The binder covers a broad face of the mRNA interferase MazF from Sphingomonadales, a toxin that cuts messenger RNA. This face combines open strand edges, whose backbone can pair with a partner strand, with greasy patches around a tryptophan and the C-terminal helix, and a fringe rich in arginine. The starting binder is a small single-chain protein of helices and strands with a long acidic tail. Every pose, and every effect on binding described here, is a structure prediction model's reasonable guess; nothing has been measured.

Target sequence: MPFPFVERPRLRPRPVLLVTDALPGTDDVAWALMITTAENAGWPDDVSLIERHREFGLPVPCVIRTAKIATVQVSDVPHIGRLSDDLLDAVRVKLQRLLSL
Starting binder: SVDDLFKEFVKSGDLNIVLMSENKEIMVKISPGASEKLTEEQKEEIFRLAVAALKNGFKPSPKILEVDDYDDDDDDDDDDDD

The predicted pose of the binder on its target:
């Protein structure tokens, strides 16, 4: 007896910055840093976007939570902005230090 | 095999990584239901596989993407229980 297709509830969309391409063995799963609102700031390696958030397509002040890497699926996802080279480099340097690279 | 479990955990979102800034340690979190089925030796191997995959694939991108969050949805950006 076939069931009707049930539409999944939508999760809360979150802005992310990828730190890998698609992982081996997957087509569209990657690891990423979450970008969260500035009121959640306070982790030691957060990278602040507070004064520049609109430049990157973010409607509210945010930080990049460099120390928390989450699994994300990236098929058909919107590209909402682009981080500047100086801030990407700040993220890269912090990650290299934390991963001992 | 443990390699197969690791791949399934990556695909399912059961595996997340937290970097402990104060002591530069890496924590690999596995969802509780999946974690209860594993021996300590299997957890250690999954840890090594996750760290290796992250280091070997390390390629930060400047693109900001909007994705659906696999966490508890409503919760938390932040709770950071550690």
């Amino acid at each position: 007896m076939p069931f009707p297709f049930v539409e999944r509830p939508r999760l809360r969309p979150r802005p992310v910055l990828l730190v890998t391409d698609a992982l081996p063995g997957t087509d569209d799963v990657a690891w990423a840093l979450m970008i969260t609102t500035a009121e959640n700031a306070g982790w030691p390696d957060d990278v602040s976007l507070i004064e520049r958030h609109r430049e990157f397509g973010l409607p509210v002040p945010c930080v990049i939570r460099t120390a928390k890497i989450a699994t994300v699926q990236v098929s058909d996802v919107p590209h909402i902005g682009r981080l500047s080279d100086d801030l990407l480099d700040a993220v890269r340097v912090k990650l290299q230090r934390l991963l001992s690279l | 095999s443990v390699d197969d479990l690791f791949k399934e955990f990556v695909k399912s979102g059961d595996l997340n990584i937290v970097l402990m800034s104060e002591n530069k340690e890496i924590m690999v979190k596995i969802s509780p239901g999946a974690s209860e089925k594993l021996t300590e030796e299997q957890k250690e191997e999954i840890f090594r596989l996750a760290v290796a995959a992250l280091k070997n694939g390390f390629k930060p991108s400047p693109k900001i993407l909007e994705v659906d969050d696999y966490d508890d949805d409503d919760d938390d950006d932040d709770d950071d229980d550690d």

In the starting model, binder strand 61–71 runs along the target's edges at 10–18 and 78–83, while binder strand 15–19 pairs near the target's Ala67 to Thr71. Binder residues Leu54 and Phe58 sit against the target's C-terminal helix and tail. This is the first current lead.

The first step is Lys63Thr. Lys63 lies on the long binder strand and packs on the target's His79. Following this substitution, the binder is predicted to bind the target about as tightly as the current lead, which stays. Thr63 still rests on His79, though neighbouring Ile64 loses touch with the target's Phe56. The shorter side chain probably suffices because this contact is a modest one.

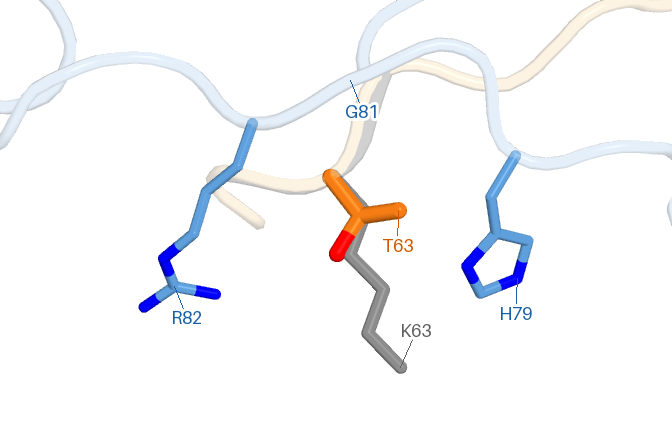
Close-up of Lys63Thr, with the old side chain gray, the new one orange and the target's His79, Gly81 and Arg82 blue. Only one of the repeated predictions is pictured each time, with dashes for its possible hydrogen bonds; the discussion ignores those that don't recur across predictions.

The next step is Asp80Thr, in the acidic tail, where Asp80 only grazes the target's Trp43. The likely result is a binder on par with the current lead, which is kept. Thr80 grazes the target's Glu39 instead. With so little contact before or after, there is probably little here to win or lose.

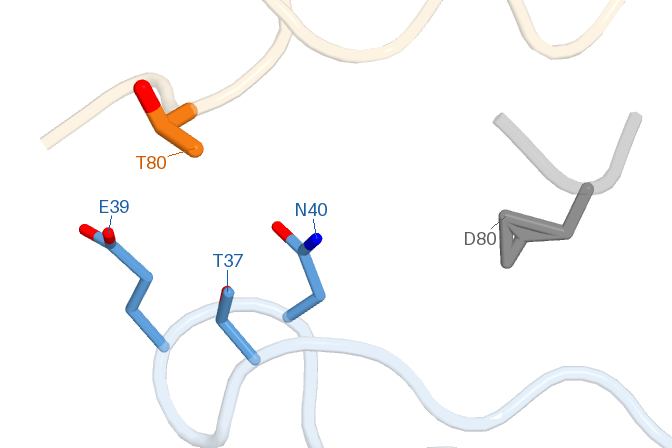
Close-up of Asp80Thr, the old binder laid onto the new pose, with the target's Thr37, Glu39 and Asn40.

Now Ala50Phe/Lys63Tyr/Asp76Gln. Ala50, on the third helix, brushes the target's Trp31; Lys63 packs on His79; Asp76, in the tail, brushes Arg14. As far as binding the target goes, the set is predicted to be neutral, and the lead does not change. Phe50 packs on the target's Trp31 and Ile69, and Tyr63 on His79 and Arg82, while Gln76 merely grazes Trp43 and Arg65. Meanwhile binder residues Val10, Ile17 and Leu19 give up contacts with Leu23, Trp31 and Ile69 respectively, which may offset the aromatic gains.

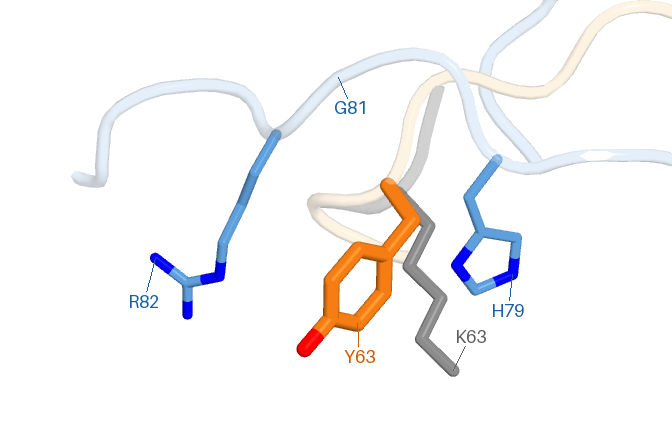
Close-up of Lys63Tyr, with the target's His79, Gly81 and Arg82.

Val10Leu is tried alone. Val10 sits on the first helix and packs on the target's Leu23. With this substitution, predicted binding is up against the current lead, and the variant becomes the new lead. Leu10 keeps Leu23 and adds the target's Thr26 and Trp31, while binder Lys7 settles on Gly25. The longer apolar side chain probably fills this greasy spot better.

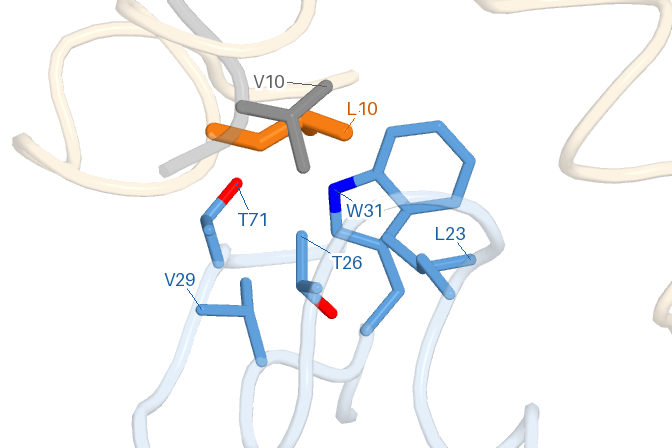
Close-up of Val10Leu, with the target's Leu23, Thr26, Val29, Trp31 and Thr71.

The next step is Val18Met/Ala53Met/Pro62Gly. Val18 grazes the target's Trp43, Ala67 and Lys68; Ala53 packs on Trp31; Pro62 packs on Arg82 and Leu88 and pairs through its backbone with Leu83. Following these substitutions, the binder is predicted to bind less tightly, so the lead stands. The pose shifts: Met18 finds no lasting contact, Met53 trades Trp31 for Thr20 and Leu23, and Gly62 keeps only the backbone pairing. Leu10 also loses Leu23 and Trp31. Crowding from the larger Met53 may contribute, but the three changes cannot be separated.

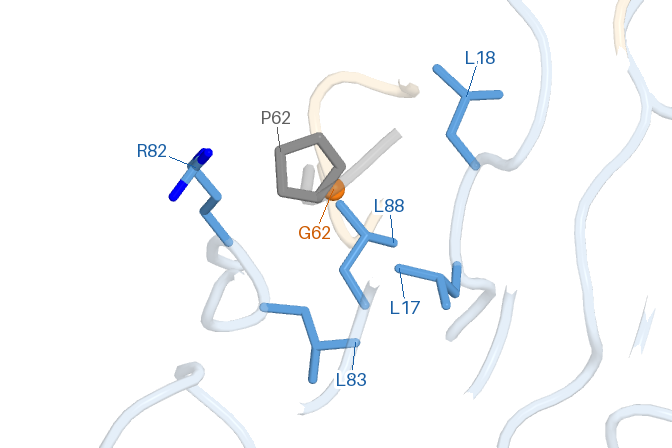
Close-up of Pro62Gly, with the target's Leu17, Leu18, Arg82, Leu83 and Leu88.

Then comes Asn16Thr/Ser21Lys/Ile64Glu. The Asn16 side chain hydrogen-bonds to the backbone of the target's Thr71; Ser21 packs on Pro44 and hydrogen-bonds to Asp45; Ile64 packs on Ile35, Phe56 and Ile80 and pairs through its backbone with Ile80 and Gly81. This variant is likely far looser than the current lead, which is retained. The model no longer settles on a trustworthy arrangement, so there are no new contacts to read. A charged glutamate among apolar side chains is a plausible cause, though the bundle does not prove it.

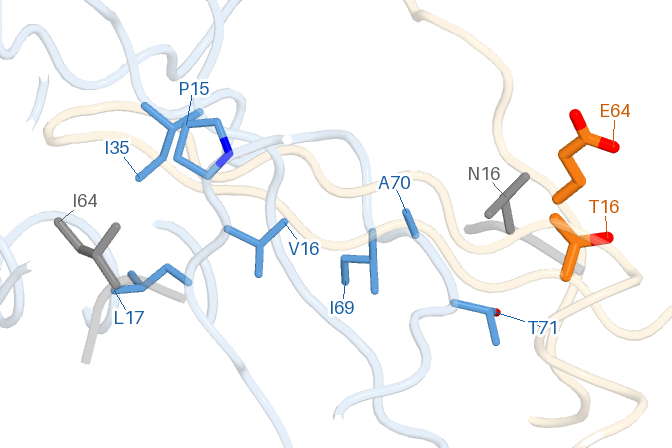
Close-up of Ile64Glu and Asn16Thr, the variant laid onto the earlier design's pose, with the target's Pro15, Val16, Leu17, Ile35, Ile69, Ala70 and Thr71.

Next is Leu54Tyr/Pro62Ile/Asp69Tyr. Leu54 packs on the target's Trp31, Ile69 and Leu99; Pro62 does the same work as before; Asp69 pairs through its backbone with Arg12 and packs on Arg14 and Met34. As far as binding the target goes, the combination is predicted to be detrimental, and the lead remains. Tyr54 reaches Leu99 and Leu101 but leaves Trp31 and Ile69. Ile62 and Tyr69 keep the old contacts and add Leu83 and Ala70. The weak point may be the bulkier, more polar Tyr54, though no single change is isolated.

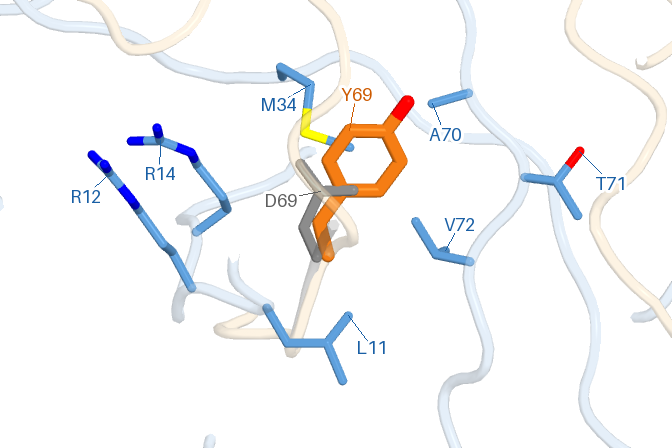
Close-up of Asp69Tyr, with the target's Leu11, Arg12, Arg14, Met34, Ala70, Thr71 and Val72.

Val18Met returns in Val18Met/Asp71Glu/Asp73Phe. Val18 still only grazes Trp43, Ala67 and Lys68; Asp71 brushes the target's Arg14; Asp73 packs on Met34 and Thr36. For this set, predicted binding is up against the current lead, and it takes over as lead. Met18 now packs on Trp43 and Lys68, and Asn16 touches Ala70, while Glu71 and Phe73 make no steady contact. The longer apolar Met18 may help, but the contacts leave the shares of the other two open.

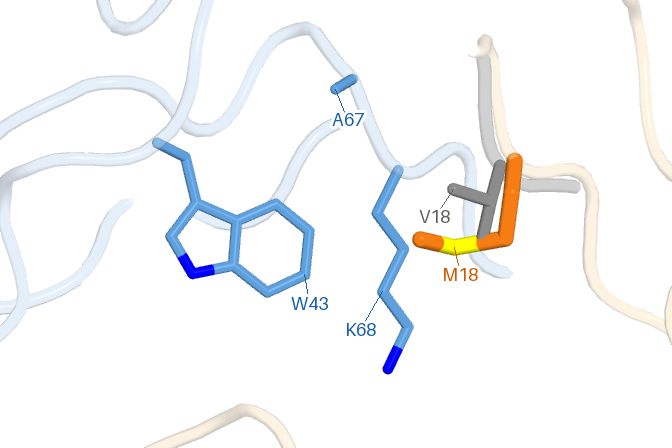
Close-up of Val18Met, with the target's Trp43, Ala67 and Lys68.

Next, Gly33Ala/Phe58Ala/Glu66Arg. Gly33 is away from the target; Phe58 packs on the target's Arg92, Leu95, Gln96, Leu99 and Leu101; Glu66 packs on Pro13, Pro78 and Ile80 and pairs through its backbone with Pro78. Following these substitutions, the binder is predicted to bind far less tightly, and the lead holds. Ala58 touches nothing steadily, and Lys59 loses its salt bridge with Asp21. Arg66 keeps the prolines and the pairing but not Ile80. The missing aromatic ring at 58 is the likeliest reason, given how much it covered.

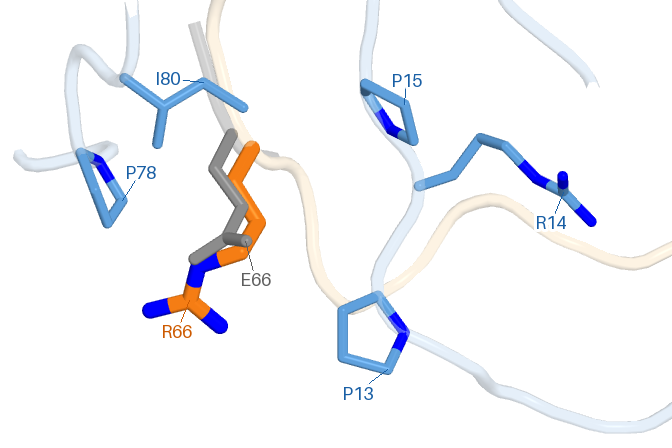
Close-up of Glu66Arg, with the target's Pro13, Arg14, Pro15, Pro78 and Ile80.

Asp80Val is a lone substitution in the tail, where Asp80 now has no steady target contact. The binder is likely on par with the current lead, which carries on unchanged. Val80 packs on the target's Asn40, a polar neighbour that probably offers an apolar side chain little.

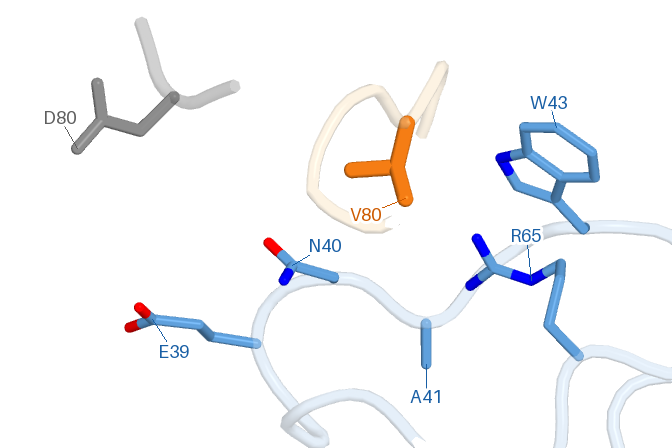
Close-up of Asp80Val, the old binder laid onto the new pose, with the target's Glu39, Asn40, Ala41, Trp43 and Arg65.

The next step is Glu66Arg/Asp69Val/Asp80Val. Glu66 packs on Pro13, Pro78 and Ile80; Asp69 pairs with Arg12 and forms a salt bridge with the target's Arg14; Asp80 is free. As far as binding the target goes, this set is predicted to be beneficial, and it becomes the new lead. Arg66 keeps all of Glu66's contacts. Val69 gives up the salt bridge but still packs on Arg14 and gains Met34, while Val80 stays free. Binder Glu71 now pairs through its backbone with Arg10. Apolar Val69 probably suits Met34, but the contacts do not fully explain the gain.

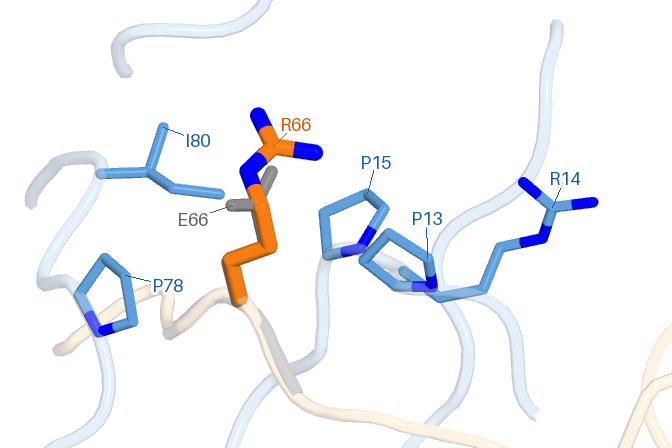
Close-up of Glu66Arg, made together with Asp69Val and Asp80Val, with the target's Pro13, Arg14, Pro15, Pro78 and Ile80.

Gly33Ala/Asp74Ala/Asp75Ala follows. Gly33 touches nothing; Asp74 packs on the target's Arg14 and Met34 and forms a salt bridge with Arg14; Asp75 grazes Lys68. Predicted binding is flat against the current lead, which stays. Ala74 only grazes its old partners and Ala75 has none, but Phe73 moves onto Met34, and Asp77 packs on Thr36 and hydrogen-bonds through its backbone to Arg14. These replacements may make up for the lost charge.

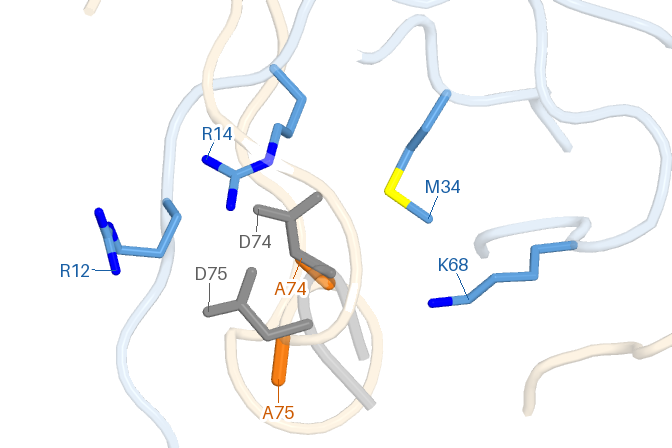
Close-up of Asp74Ala and Asp75Ala, with the target's Arg12, Arg14, Met34 and Lys68.

Now Leu54His/Phe58Trp/Tyr70Trp. Leu54 packs on Trp31, Ile69 and Leu99; Phe58 covers the target's C-terminal helix and tail; Tyr70 packs on Arg8, Pro9 and Leu11. Following these substitutions, the binder is predicted to bind far less tightly, leaving the lead in place. The predicted complex is too uncertain to assign contacts. Polar His54 in a greasy setting is one likely problem and the larger Trp58 another, but they are not told apart.

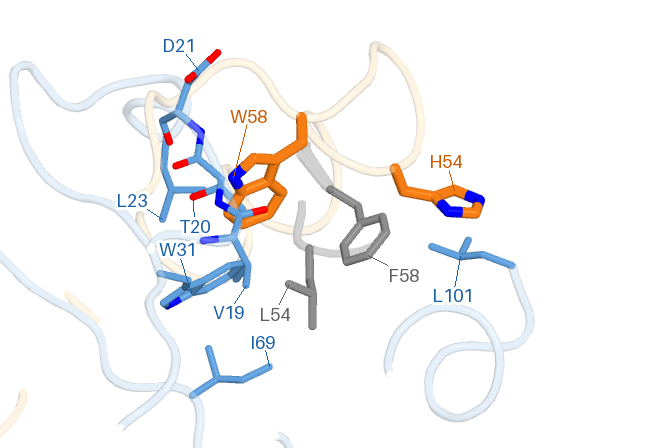
Close-up of Phe58Trp and Leu54His, the variant laid onto the earlier design's pose, with the target's Val19, Thr20, Asp21, Leu23, Trp31, Ile69 and Leu101.

Next is Gly57Tyr/Pro62Gly/Val67Ala. Gly57 brushes the target's Val19, Thr20 and Asp21; Pro62 packs on Arg82 and Leu88; Val67 packs on Val16, Val72 and Val77 and pairs through its backbone with Arg14. The binder is likely on par with the current lead, which is kept. Tyr57 packs on Leu23 and Pro24. Gly62 and Ala67 retain their backbone pairing, but Ala67 keeps only Val72 among the valines. The new aromatic contact may balance the trimmed side chains.

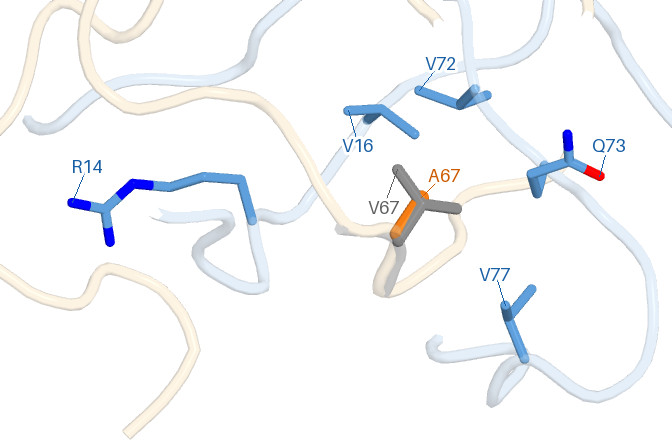
Close-up of Val67Ala, with the target's Arg14, Val16, Val72, Gln73 and Val77.

Leu19Lys/Arg66Phe/Glu71Asp comes next. Leu19 packs on the target's Ile69, Leu98 and Leu99 and pairs with Ala67; Arg66 packs on Pro13, Pro78 and Ile80; Glu71 packs on Arg10 and Arg12. As far as binding the target goes, the set is predicted to be detrimental, and the lead stands. Lys19 merely grazes Ala67, Phe66 shifts to Pro13, Arg14 and Pro15 and loses its pairing with Pro78, and Asp71 only brushes the arginines. A charged lysine in Leu19's apolar setting is a likely contributor, not a proven one.

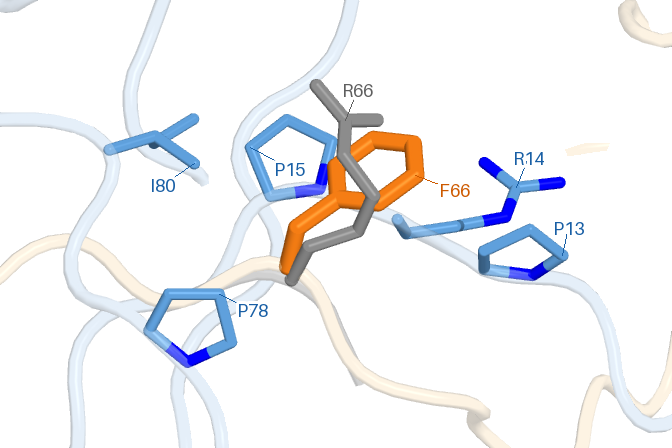
Close-up of Arg66Phe, with the target's Pro13, Arg14, Pro15, Pro78 and Ile80.

Asp76Gly is made alone, at a tail residue that grazes the target's Lys68. With it, predicted binding is flat against the current lead, which remains. Gly76 brushes Arg14, while Phe73 packs on Met34 and Asp75 forms a salt bridge with Arg65. Losing one tail charge probably matters little with other acids nearby.

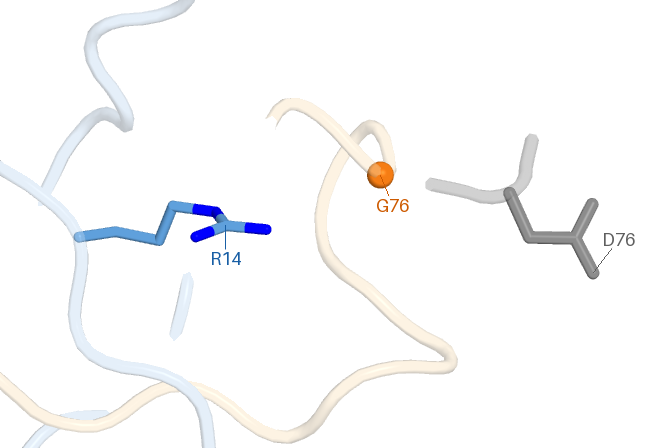
Close-up of Asp76Gly, the old binder laid onto the new pose, with the target's Arg14.

The overall best is therefore the lead set by Glu66Arg/Asp69Val/Asp80Val, which also carries Val10Leu and Val18Met/Asp71Glu/Asp73Phe. It is predicted to bind far more tightly than the starting binder.

Best design: SVDDLFKEFLKSGDLNIMLMSENKEIMVKISPGASEKLTEEQKEEIFRLAVAALKNGFKPSPKILRVDVYEDFDDDDDDVDD

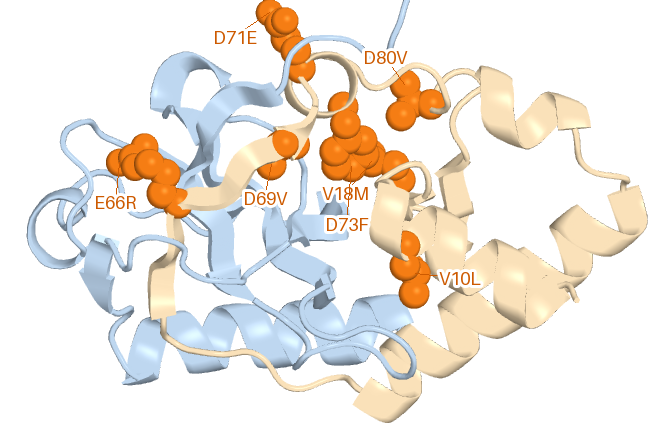
The whole complex, with the target pale blue, the binder pale orange and the side chains that differ from the start shown as orange spheres.

Taken together, the predictions favor a binder that pairs its backbone with the target's strand edges and fills the greasy patches between them. Leucine at binder position 10 has the clearest support, since it was tested alone against the target's Leu23, Thr26 and Trp31. Leucine at 19 and 54, phenylalanine at 58 and isoleucine at 64 also look worth keeping: every replacement tried there belonged to a losing set, although none was tested alone. Polar or charged side chains are the main thing to avoid at 19, 54 and 64, and at 58 both a much smaller and a larger side chain came with large predicted losses.

Some positions depend on their company. Met18 and Arg66 each appear in both winning and losing sets, so neither is a safe gain by itself. Valine at 69 is favored within its set, whereas tyrosine there came with a loss. Position 63 tolerates lysine, threonine and probably tyrosine, and the tail at 76 and 80 accepts change with little predicted effect. Effort is better spent on the apolar core of the interface than on the tail's outer end.